The target was a nucleoside triphosphate hydrolase from Sphingomonadaceae.

Target sequence: MTGEALAPLIAIVGSDGSGKSTVGEALLAWLNESRRTELHHLGKQTGNIGRAIARWPIVGQRLDKTIVRKSGGARDPKGPGAFTALVIYLFSMRRVRRFKRMLADRRRGITILADRFPQTAVPGPMDGLGLAKARSSGFQGMLARRERRHYEWMEAYRPTLVIRLNVDLATALARKPDHRPSSLKTKIEDVPRLTFDGAPIVDLDSTRPLEEVIADAKAAILRVLNP

Starting nanobody, numbered sequentially along the chain: QVQLVESGGGLVQTGDSLRLSCAASGRTNNVFAMGWFRQAPGKERELVAAINLINDRTYYADFAKGRFTISRDNAKNMLYLRMSSLKPEDTAVYYCAASKRASPSYTEAQFDYWGQGTQVTVSS

Backbone model:
Amino acid sequence: MTGEALAPLIAIVGSDGSGKSTVGEALLAWLNESRRTELHHLGKQTGNIGRAIARWPIVGQRLDKTIVRKSGGARDPKGPGAFTALVIYLFSMRRVRRFKRMLADRRRGITILADRFPQTAVPGPMDGLGLAKARSSGFQGMLARRERRHYEWMEAYRPTLVIRLNVDLATALARKPDHRPSSLKTKIEDVPRLTFDGAPIVDLDSTRPLEEVIADAKAAILRVLNP
Amino acid sequence: QVQLVESGGGLVQTGDSLRLSCAASGRTNNVFAMGWFRQAPGKERELVAAINLINDRTYYADFAKGRFTISRDNAKNMLYLRMSSLKPEDTAVYYCAASKRASPSYTEAQFDYWGQGTQVTVSS
């Protein structure tokens, strides 16, 4: 494909408590010593859906109130499935927008350090399909199919390299004592199962001192950027 | 897109030494681990040794410790397995393998690229 080249993308993935922020901060500073690098957060935002909808221009204020009321009405037992599916879908569309902004930077030659990356191998909290368990028919089925198409599209822009930080529950809890153990355990167990459509993955043991983990991450990045 | 070619196999006697070589070609900058596996007749393919290409940390199966040495020449894209004190039970087809993952687990499923294998036969 002539004329279109994408700057490298280095994804950092791992559960909470894996040292992802510390490693990411060090790698961002280090990469910027030799090339323009920007950090992009491609994970789920715990944003206010109501506020996001309210910022839509034009008919927004009256339409926002209608959407907020219908969101409240979805607390009806017959409605929570459809409302929940719509909320999950809207979170996924926000991720798609952030992904498109990240791609625009790549097209301008900016190296990307991505905090998390969307994937389809494991549904759920490690940036997978939110609607994987939705029924296959009706409104929820349509949303699930649309979500999957968007995720497959994003995943097709495979990272140049994935730095995968593995941690055990005890170390993760020691680093993040405010997190629920059951939630951390699920994420820790899911991390090794992520495939990113066959992108190169370097597994690092982040129970080791993080300065050693950072050194190994740098070596891996240099290997793919300077063959 | 990585091609692996083994060489150095052959027939040797108990107690001999042998050095296997593996030439890697293609897109090797995405390879972060390499290793040797072996498969004896009627048995499952098993790890012999592996090396992490980021930090040169090596891993050996129990039967290989103290007798076999894995090494590499990054400039020539070569992987080596020096085998010493060979025994008849070391008779197998030896495979070079490469992985896009630098995983602490070195199971067969973790390796993406495989050579054709080279026969090593150790006679009594």
């Amino acid at each position: 494909m002539t004329g279109e080249a994408l700057a490298p993308l280095i994804a950092i993935v791992g559960s909470d408590g894996s040292g992802k922020s510390t490693v990411g901060e060090a790698l961002l500073a280090w990469l910027n010593e030799s090339r323009r690098t920007e950090l992009h957060h491609l994970g789920k935002q715990t944003g206010n859906i109501g506020r996001a909808i309210a910022r839509w221009p034009i008919v927004g204020q009256r339409l926002d109130k209608t959407i907020v009321r219908k969101s409240g009405g979805a607390r009806d037992p017959k409605g929570p499935g459809a409302f929940t599916a719509l909320v999950i879908y809207l979170f996924s569309m926000r991720r798609v927008r952030r992904f498109k902004r990240m791609l625009a930077d790549r097209r301008r030659g900016i190296t990307i350090l991505a905090d998390r990356f969307p994937q389809t191998a494991v549904p759920g909290p490690m940036d997978g399909l939110g609607l994987a368990k939705a029924r296959s028919s009706g409104f929820q089925g349509m949303l699930a199919r649309r979500e999957r198409r968007h995720y497959e599209w994003m995943e097709a822009y495979r990272p140049t390299l994935v730095i995968r930080l593995n941690v055990d529950l005890a170390t993760a809890l020691a680093r993040k004592p405010d997190h629920r153990p059951s939630s951390l355990k699920t994420k820790i167990e899911d991390v090794p199962r992520l495939t990113f459509d066959g992108a190169p993955i370097v597994d690092l043991d982040s129970t080791r001192p993080l300065e050693e983990v950072i050194a190994d991450a740098k070596a891996a990045i240099l290997r793919v950027l300077n063959p | 897109q990585v091609q692996l070619v083994e060489s150095g196999g052959g027939l040797v006697q108990t107690g001999d030494s042998l050095r296997l070589s593996c030439a890697a070609s293609g897109r090797t900058n995405n390879v972060f681990a390499m290793g040797w596996f072996r498969q004896a007749p009627g048995k499952e393919r098993e790890l012999v040794a592996a090396i992490n290409l980021i930090n040169d940390r090596t891993y050996y199966a129990d039967f290989a410790k103290g007798r076999f040495t894995i090494s590499r020449d990054n400039a020539k894209n070569m992987l080596y397995l020096r085998m010493s004190s060979l025994k008849p039970e070391d008779t197998a087809v030896y495979y070079c393998a490469a992985s896009k993952r630098a995983s602490p687990s070195y199971t067969e499923a973790q390796f993406d690229y495989w050579g054709q294998g080279t026969q090593v036969t150790v006679s009594s």

Every structure and every effect on binding described here came from computation, and none was measured.

The first mutant carried N29M in the binder's CDR1, and its predicted binding dropped below that of the starting design, which served as the template. Neither version settled into a reliable position on the target, so no contacts could explain the drop.

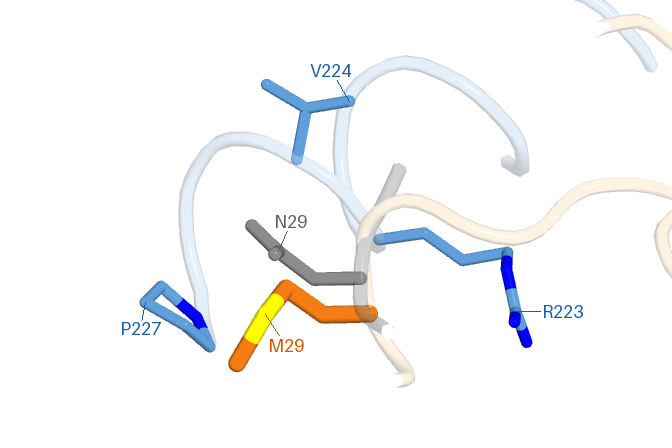
N29M, with the old side chain in gray, the new one in orange and target residues R223, V224 and P227 in blue. The close-ups each come from a single predicted structure, whose polar contacts are dashed; the text counts only contacts that most of the models share.

With I54Y in CDR2, the binder was expected to grip the target more loosely than the template did. Its placement was uncertain both with isoleucine and with the larger, aromatic tyrosine, leaving the cause unknown.

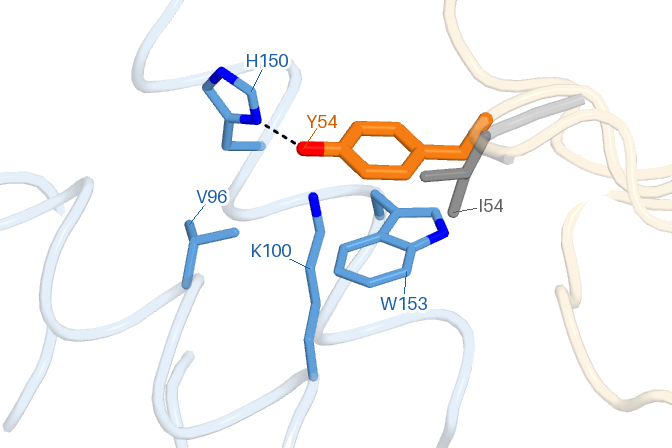
I54Y, with the old binder laid onto the new pose and target residues V96, K100, H150 and W153 drawn.

I54W, at the same position, was predicted to reduce affinity. Tryptophan gave no dependable pose either. Neither aromatic swap had helped, and the starting design remained the template.

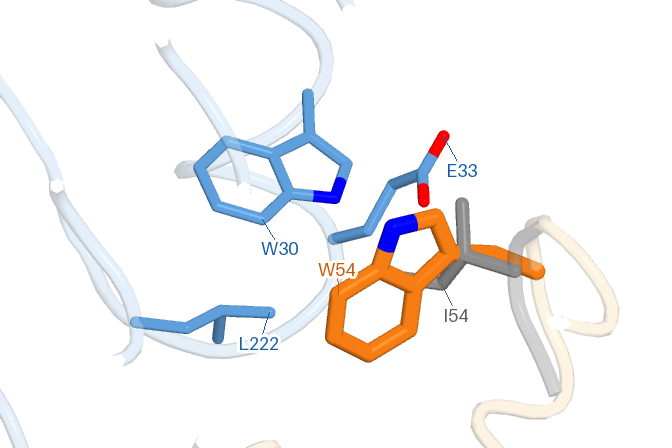
I54W, with the old binder laid onto the new pose and target residues W30, E33 and L222 drawn.

The next swap was T28Q in CDR1, and the outcome for modelled binding was a large improvement. The binder now took up a defined position, with a backbone hydrogen bond linking its Q28 to R223 on a target helix. Threonine branches close to the main chain and glutamine does not, so the swap may have freed the loop to adopt a shape that fitted the target. This mutant became the template.

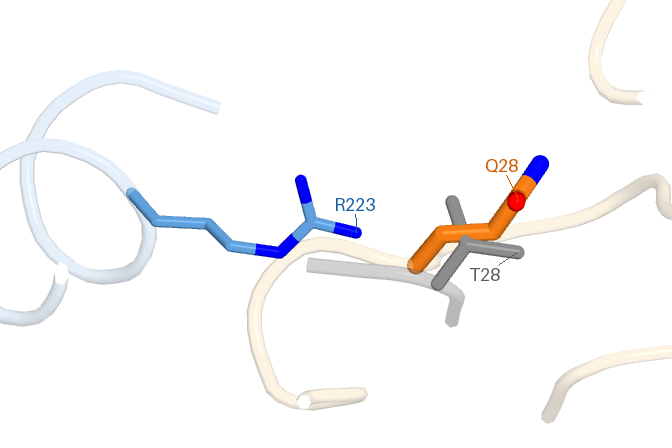
T28Q, shown with target R223.

Given F32L in CDR1, predicted binding rose. F32 had lain against target L161, P200, V202, A220, R223 and V224, a mostly nonpolar patch where strands meet a helix, whereas L32 touched only V202. Binder L53 gained contact with target R223, and binder I54 lost its contact with target D216. Leucine may have let the neighboring loops seat better while keeping the position hydrophobic, so a longer list of contacts had not meant a better fit. The swap was carried forward.

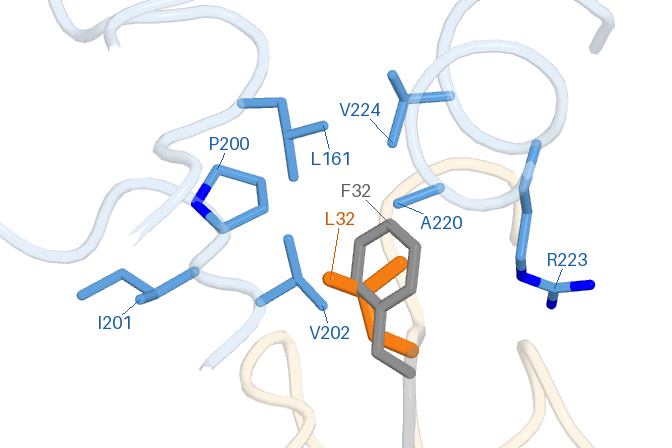
F32L, shown with target L161, P200, I201, V202, A220, R223 and V224.

Once N30I was made in CDR1, the binder was expected to hold the target more tightly than the template did. N30 had only grazed target P200 and V224, but I30 rested against P200, and a nonpolar side chain probably suited the proline ring better than an amide. Binder L32 also reached P200, while binder I54 traded target V202 for R223. N30I joined the template.

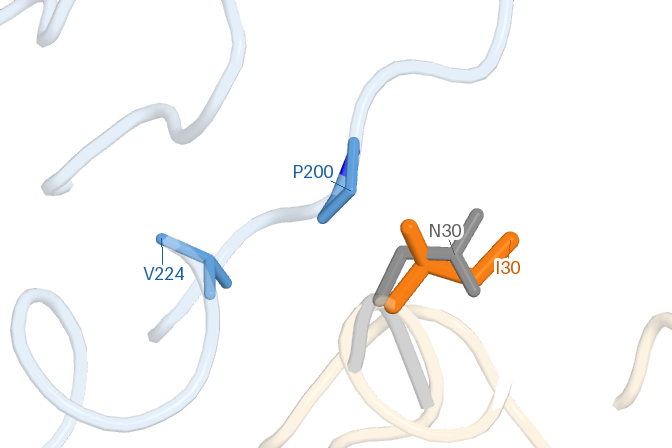
N30I, shown with target P200 and V224.

R57K in CDR2 was predicted to leave affinity about where it was. Neither residue made lasting contact with the target and both were positively charged, which fitted the neutral result. The template kept R57.

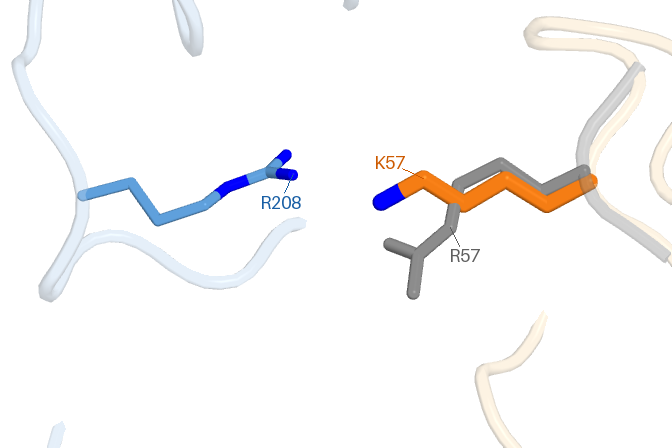
R57K, shown with target R208.

The binder then received I54M, and the result was a steep decline in computed binding. I54 had sat against A219, A220 and R223 on the target helix. M54 kept both alanines but touched target V202 in place of R223, and binder L32 came away from target P200. A compact, branched side chain may have fitted this helix face better than a long, flexible one. The swap was discarded.

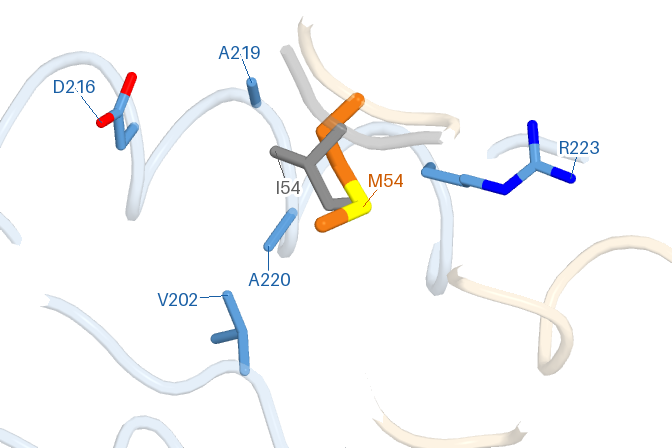
I54M, shown with target V202, D216, A219, A220 and R223.

With L32H, predicted binding fell sharply. In the template, L32 lay against target P200, I201 and V202, whereas the mutant could no longer be placed with confidence. A polar imidazole was probably a poor match for a patch that had accommodated both phenylalanine and leucine. L32 stayed.

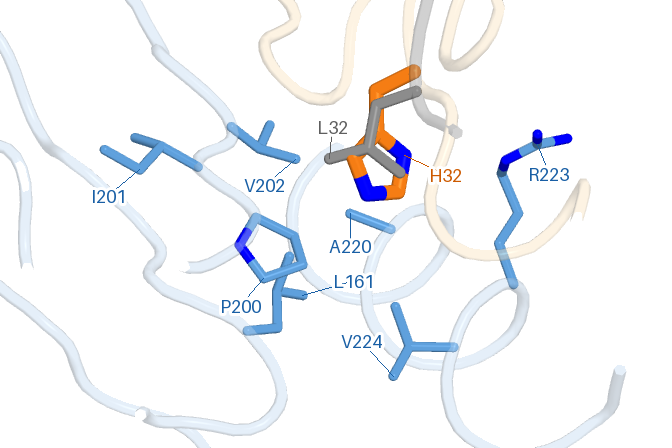
L32H, shown with target L161, P200, I201, V202, A220, R223 and V224.

After K100Y in CDR3, the binder was expected to grip far more loosely than the template. Binder K100 had donated a hydrogen bond to the backbone of target G198, leaned on P200 and paired backbone to backbone with I201. Y100 kept the contacts with P200 and I201 but lost the bond to G198. This suggested that lysine's flexible, amine-tipped chain reached a carbonyl that the rigid tyrosine could not. The template was unchanged.

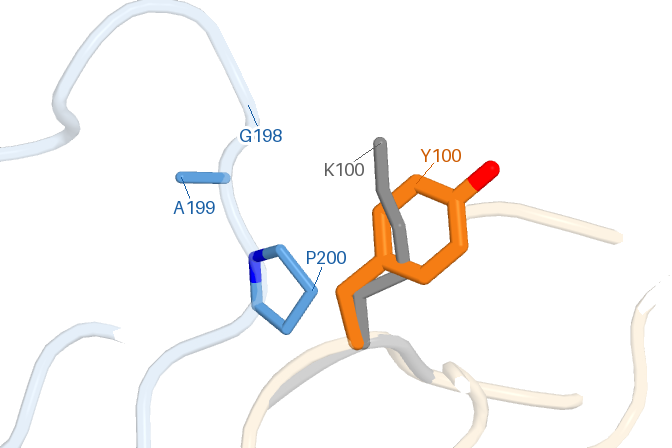
K100Y, shown with target G198, A199 and P200.

N29F in CDR1 was predicted to reduce affinity greatly. N29 had hydrogen-bonded to the backbone of target V224 and touched V224 and P227, while F29 found no steady partner. Binder Q28 lost its bond to target R223, and binder L32 and I54 let go of target V202 and R223, respectively. New contacts from binder I30, I54 and R101 to target V224, V202 and I201, in that order, did not compensate. The small amide appeared to anchor CDR1 at the end of the helix, and it was retained.

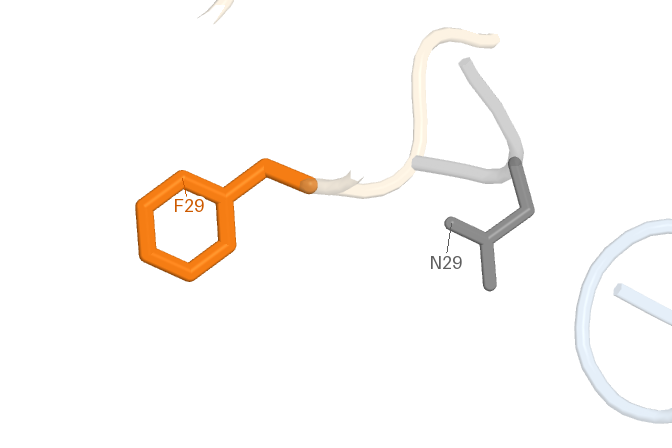
N29F, with the old binder laid onto the new pose and no target residue close enough to draw.

Another mutant carried A33G in CDR1, and the outcome for modelled binding was an improvement. Neither residue made steady contact with the target, so the effect was probably indirect. Binder L32 moved from target V202 to R223, which binder I54 released, and in CDR3, R101 and P104 gained contact with target I201 and D203, respectively. Removing the methyl group may have given the loops room or backbone freedom to settle along the target strand. This mutant became the template.

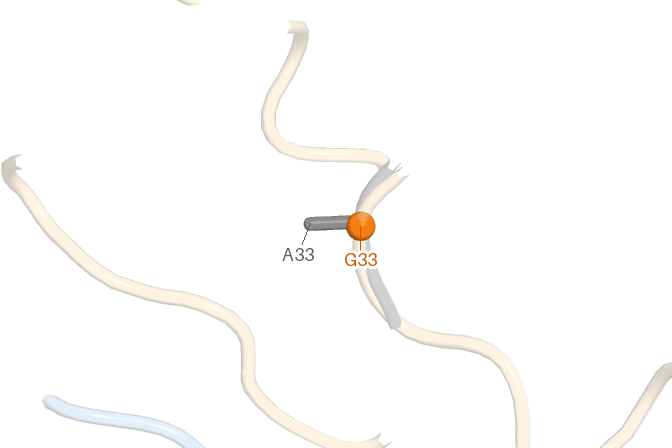
A33G, with no target residue close enough to draw.

Given P104Y in CDR3, predicted binding stayed about level. P104 had touched only target D203. Y104 lay against target N166, D203, L204 and D205, with hydrogen bonds to N166 and to the backbone of L204 and D205, and binder N74 gained a hydrogen bond to target R223. The contacts did not explain the lack of benefit, though burying polar groups and giving up proline's rigidity may have offset them. P104 was kept.

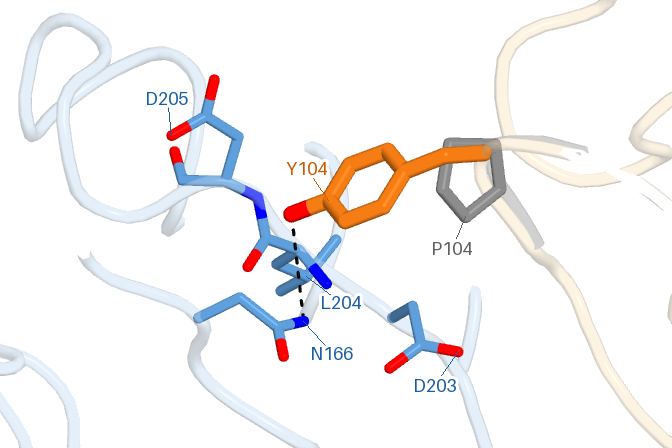
P104Y, shown with target N166, D203, L204 and D205.

Once R101K was made in CDR3, the modelled grip was much looser than the template's. Both residues touched target I201 and placed a positive charge near the like charge of target R164. The only contact lost was between binder P104 and target D203, which hardly explained so large an effect. Arginine's broad, flat tip may have helped to position the loop, and the template retained it.

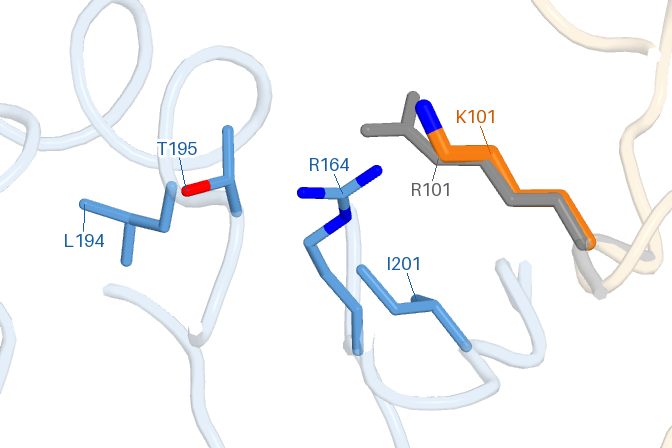
R101K, shown with target R164, L194, T195 and I201.

L53A in CDR2 was predicted to weaken affinity relative to the template. Both side chains merely brushed target R223, but binder P104 again lost target D203. Leucine's bulk may have supported the neighboring loops despite its small part in the interface itself. The swap was not taken forward.

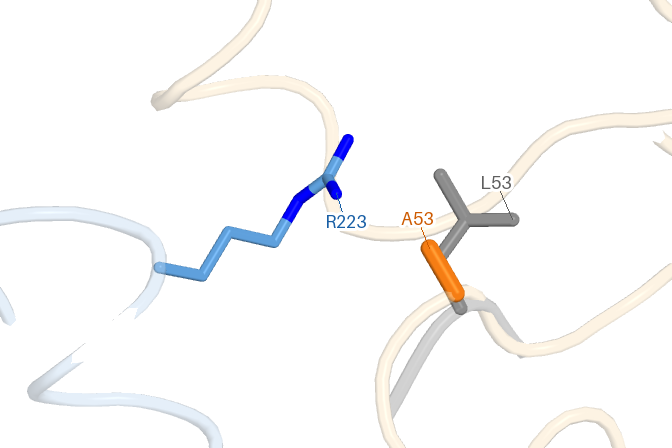
L53A, shown with target R223.

K100Y was tried again on the template that now held G33, and computed binding showed a large decline. As before, tyrosine kept the contacts with target P200 and I201 but lost the hydrogen bond to G198. This time binder N29, L32 and P104 also lost their packing against target V224, R223 and D203, respectively. The repeated loss of the G198 bond supported a specific role for the lysine, which stayed.

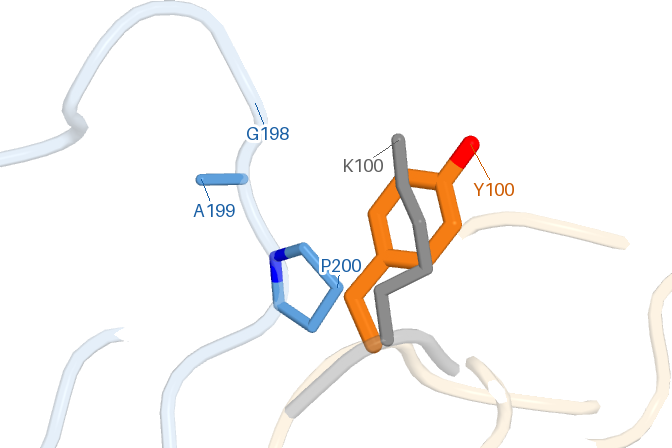
K100Y on the G33 template, shown with target G198, A199 and P200.

With N29F on that same template, predicted binding dropped steeply. N29 had both touched target V224 and hydrogen-bonded to its backbone, whereas F29 only skimmed target P227. Binder I30 picked up V224, but the bond from binder Q28 to target R223 was again lost. In both backgrounds, the aromatic ring seemed unable to stand in for the hydrogen bonds holding CDR1 in place, and the swap was dropped.

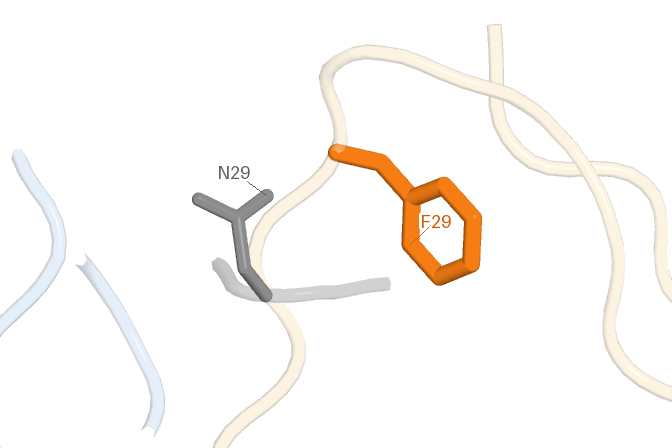
N29F on the G33 template, with the old binder laid onto the new pose and no target residue close enough to draw.

The best design overall carried T28Q, N30I, F32L and A33G. It had a confidently modelled interface and was predicted to bind far better than the starting nanobody.

Final sequence: QVQLVESGGGLVQTGDSLRLSCAASGRQNIVLGMGWFRQAPGKERELVAAINLINDRTYYADFAKGRFTISRDNAKNMLYLRMSSLKPEDTAVYYCAASKRASPSYTEAQFDYWGQGTQVTVSS

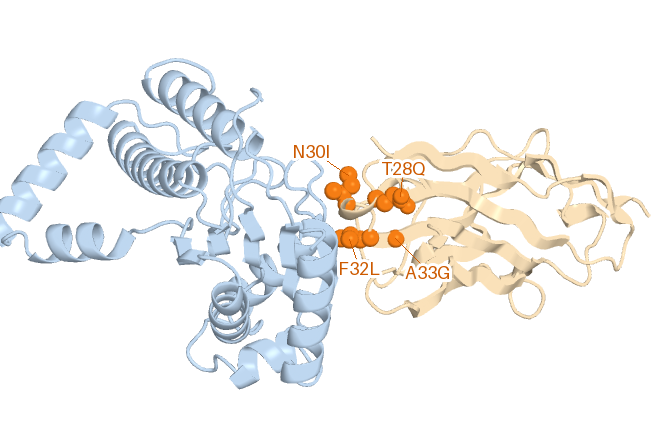
The whole final complex, with the target in pale blue, the binder in pale orange and the side chains that differ from the start as orange spheres.

The predictions favored a binder that spanned the target helix from D216 to V224 and the adjacent loop and strand from G198 to D203. In CDR1, Q28 and V31 made backbone hydrogen bonds with target R223, and the small amide of binder N29 bonded to the backbone of target V224. Aliphatic side chains did best at binder positions 30 and 32, with isoleucine against target P200 and leucine against target R223, and glycine was preferred to alanine at 33. In CDR2, the predictions favored the branched I54 against target D216, A219 and A220, and leucine over alanine at 53.

CDR3 held the target strand through its backbone, with binder K100 bonded to target I201 and binder A102 to target I201 and D203. Here the predictions favored lysine at 100, which also reached target G198, and arginine at 101 despite the nearby target R164. Binder position 57 tolerated lysine and 104 tolerated tyrosine, without gain. The swaps predicted to cost affinity were aromatic rings in place of the hydrogen-bonding N29 and K100, histidine at 32, alanine at 53, lysine at 101 and methionine at 54, where aromatics also fared worse, though they were tried only before the binder had a defined pose.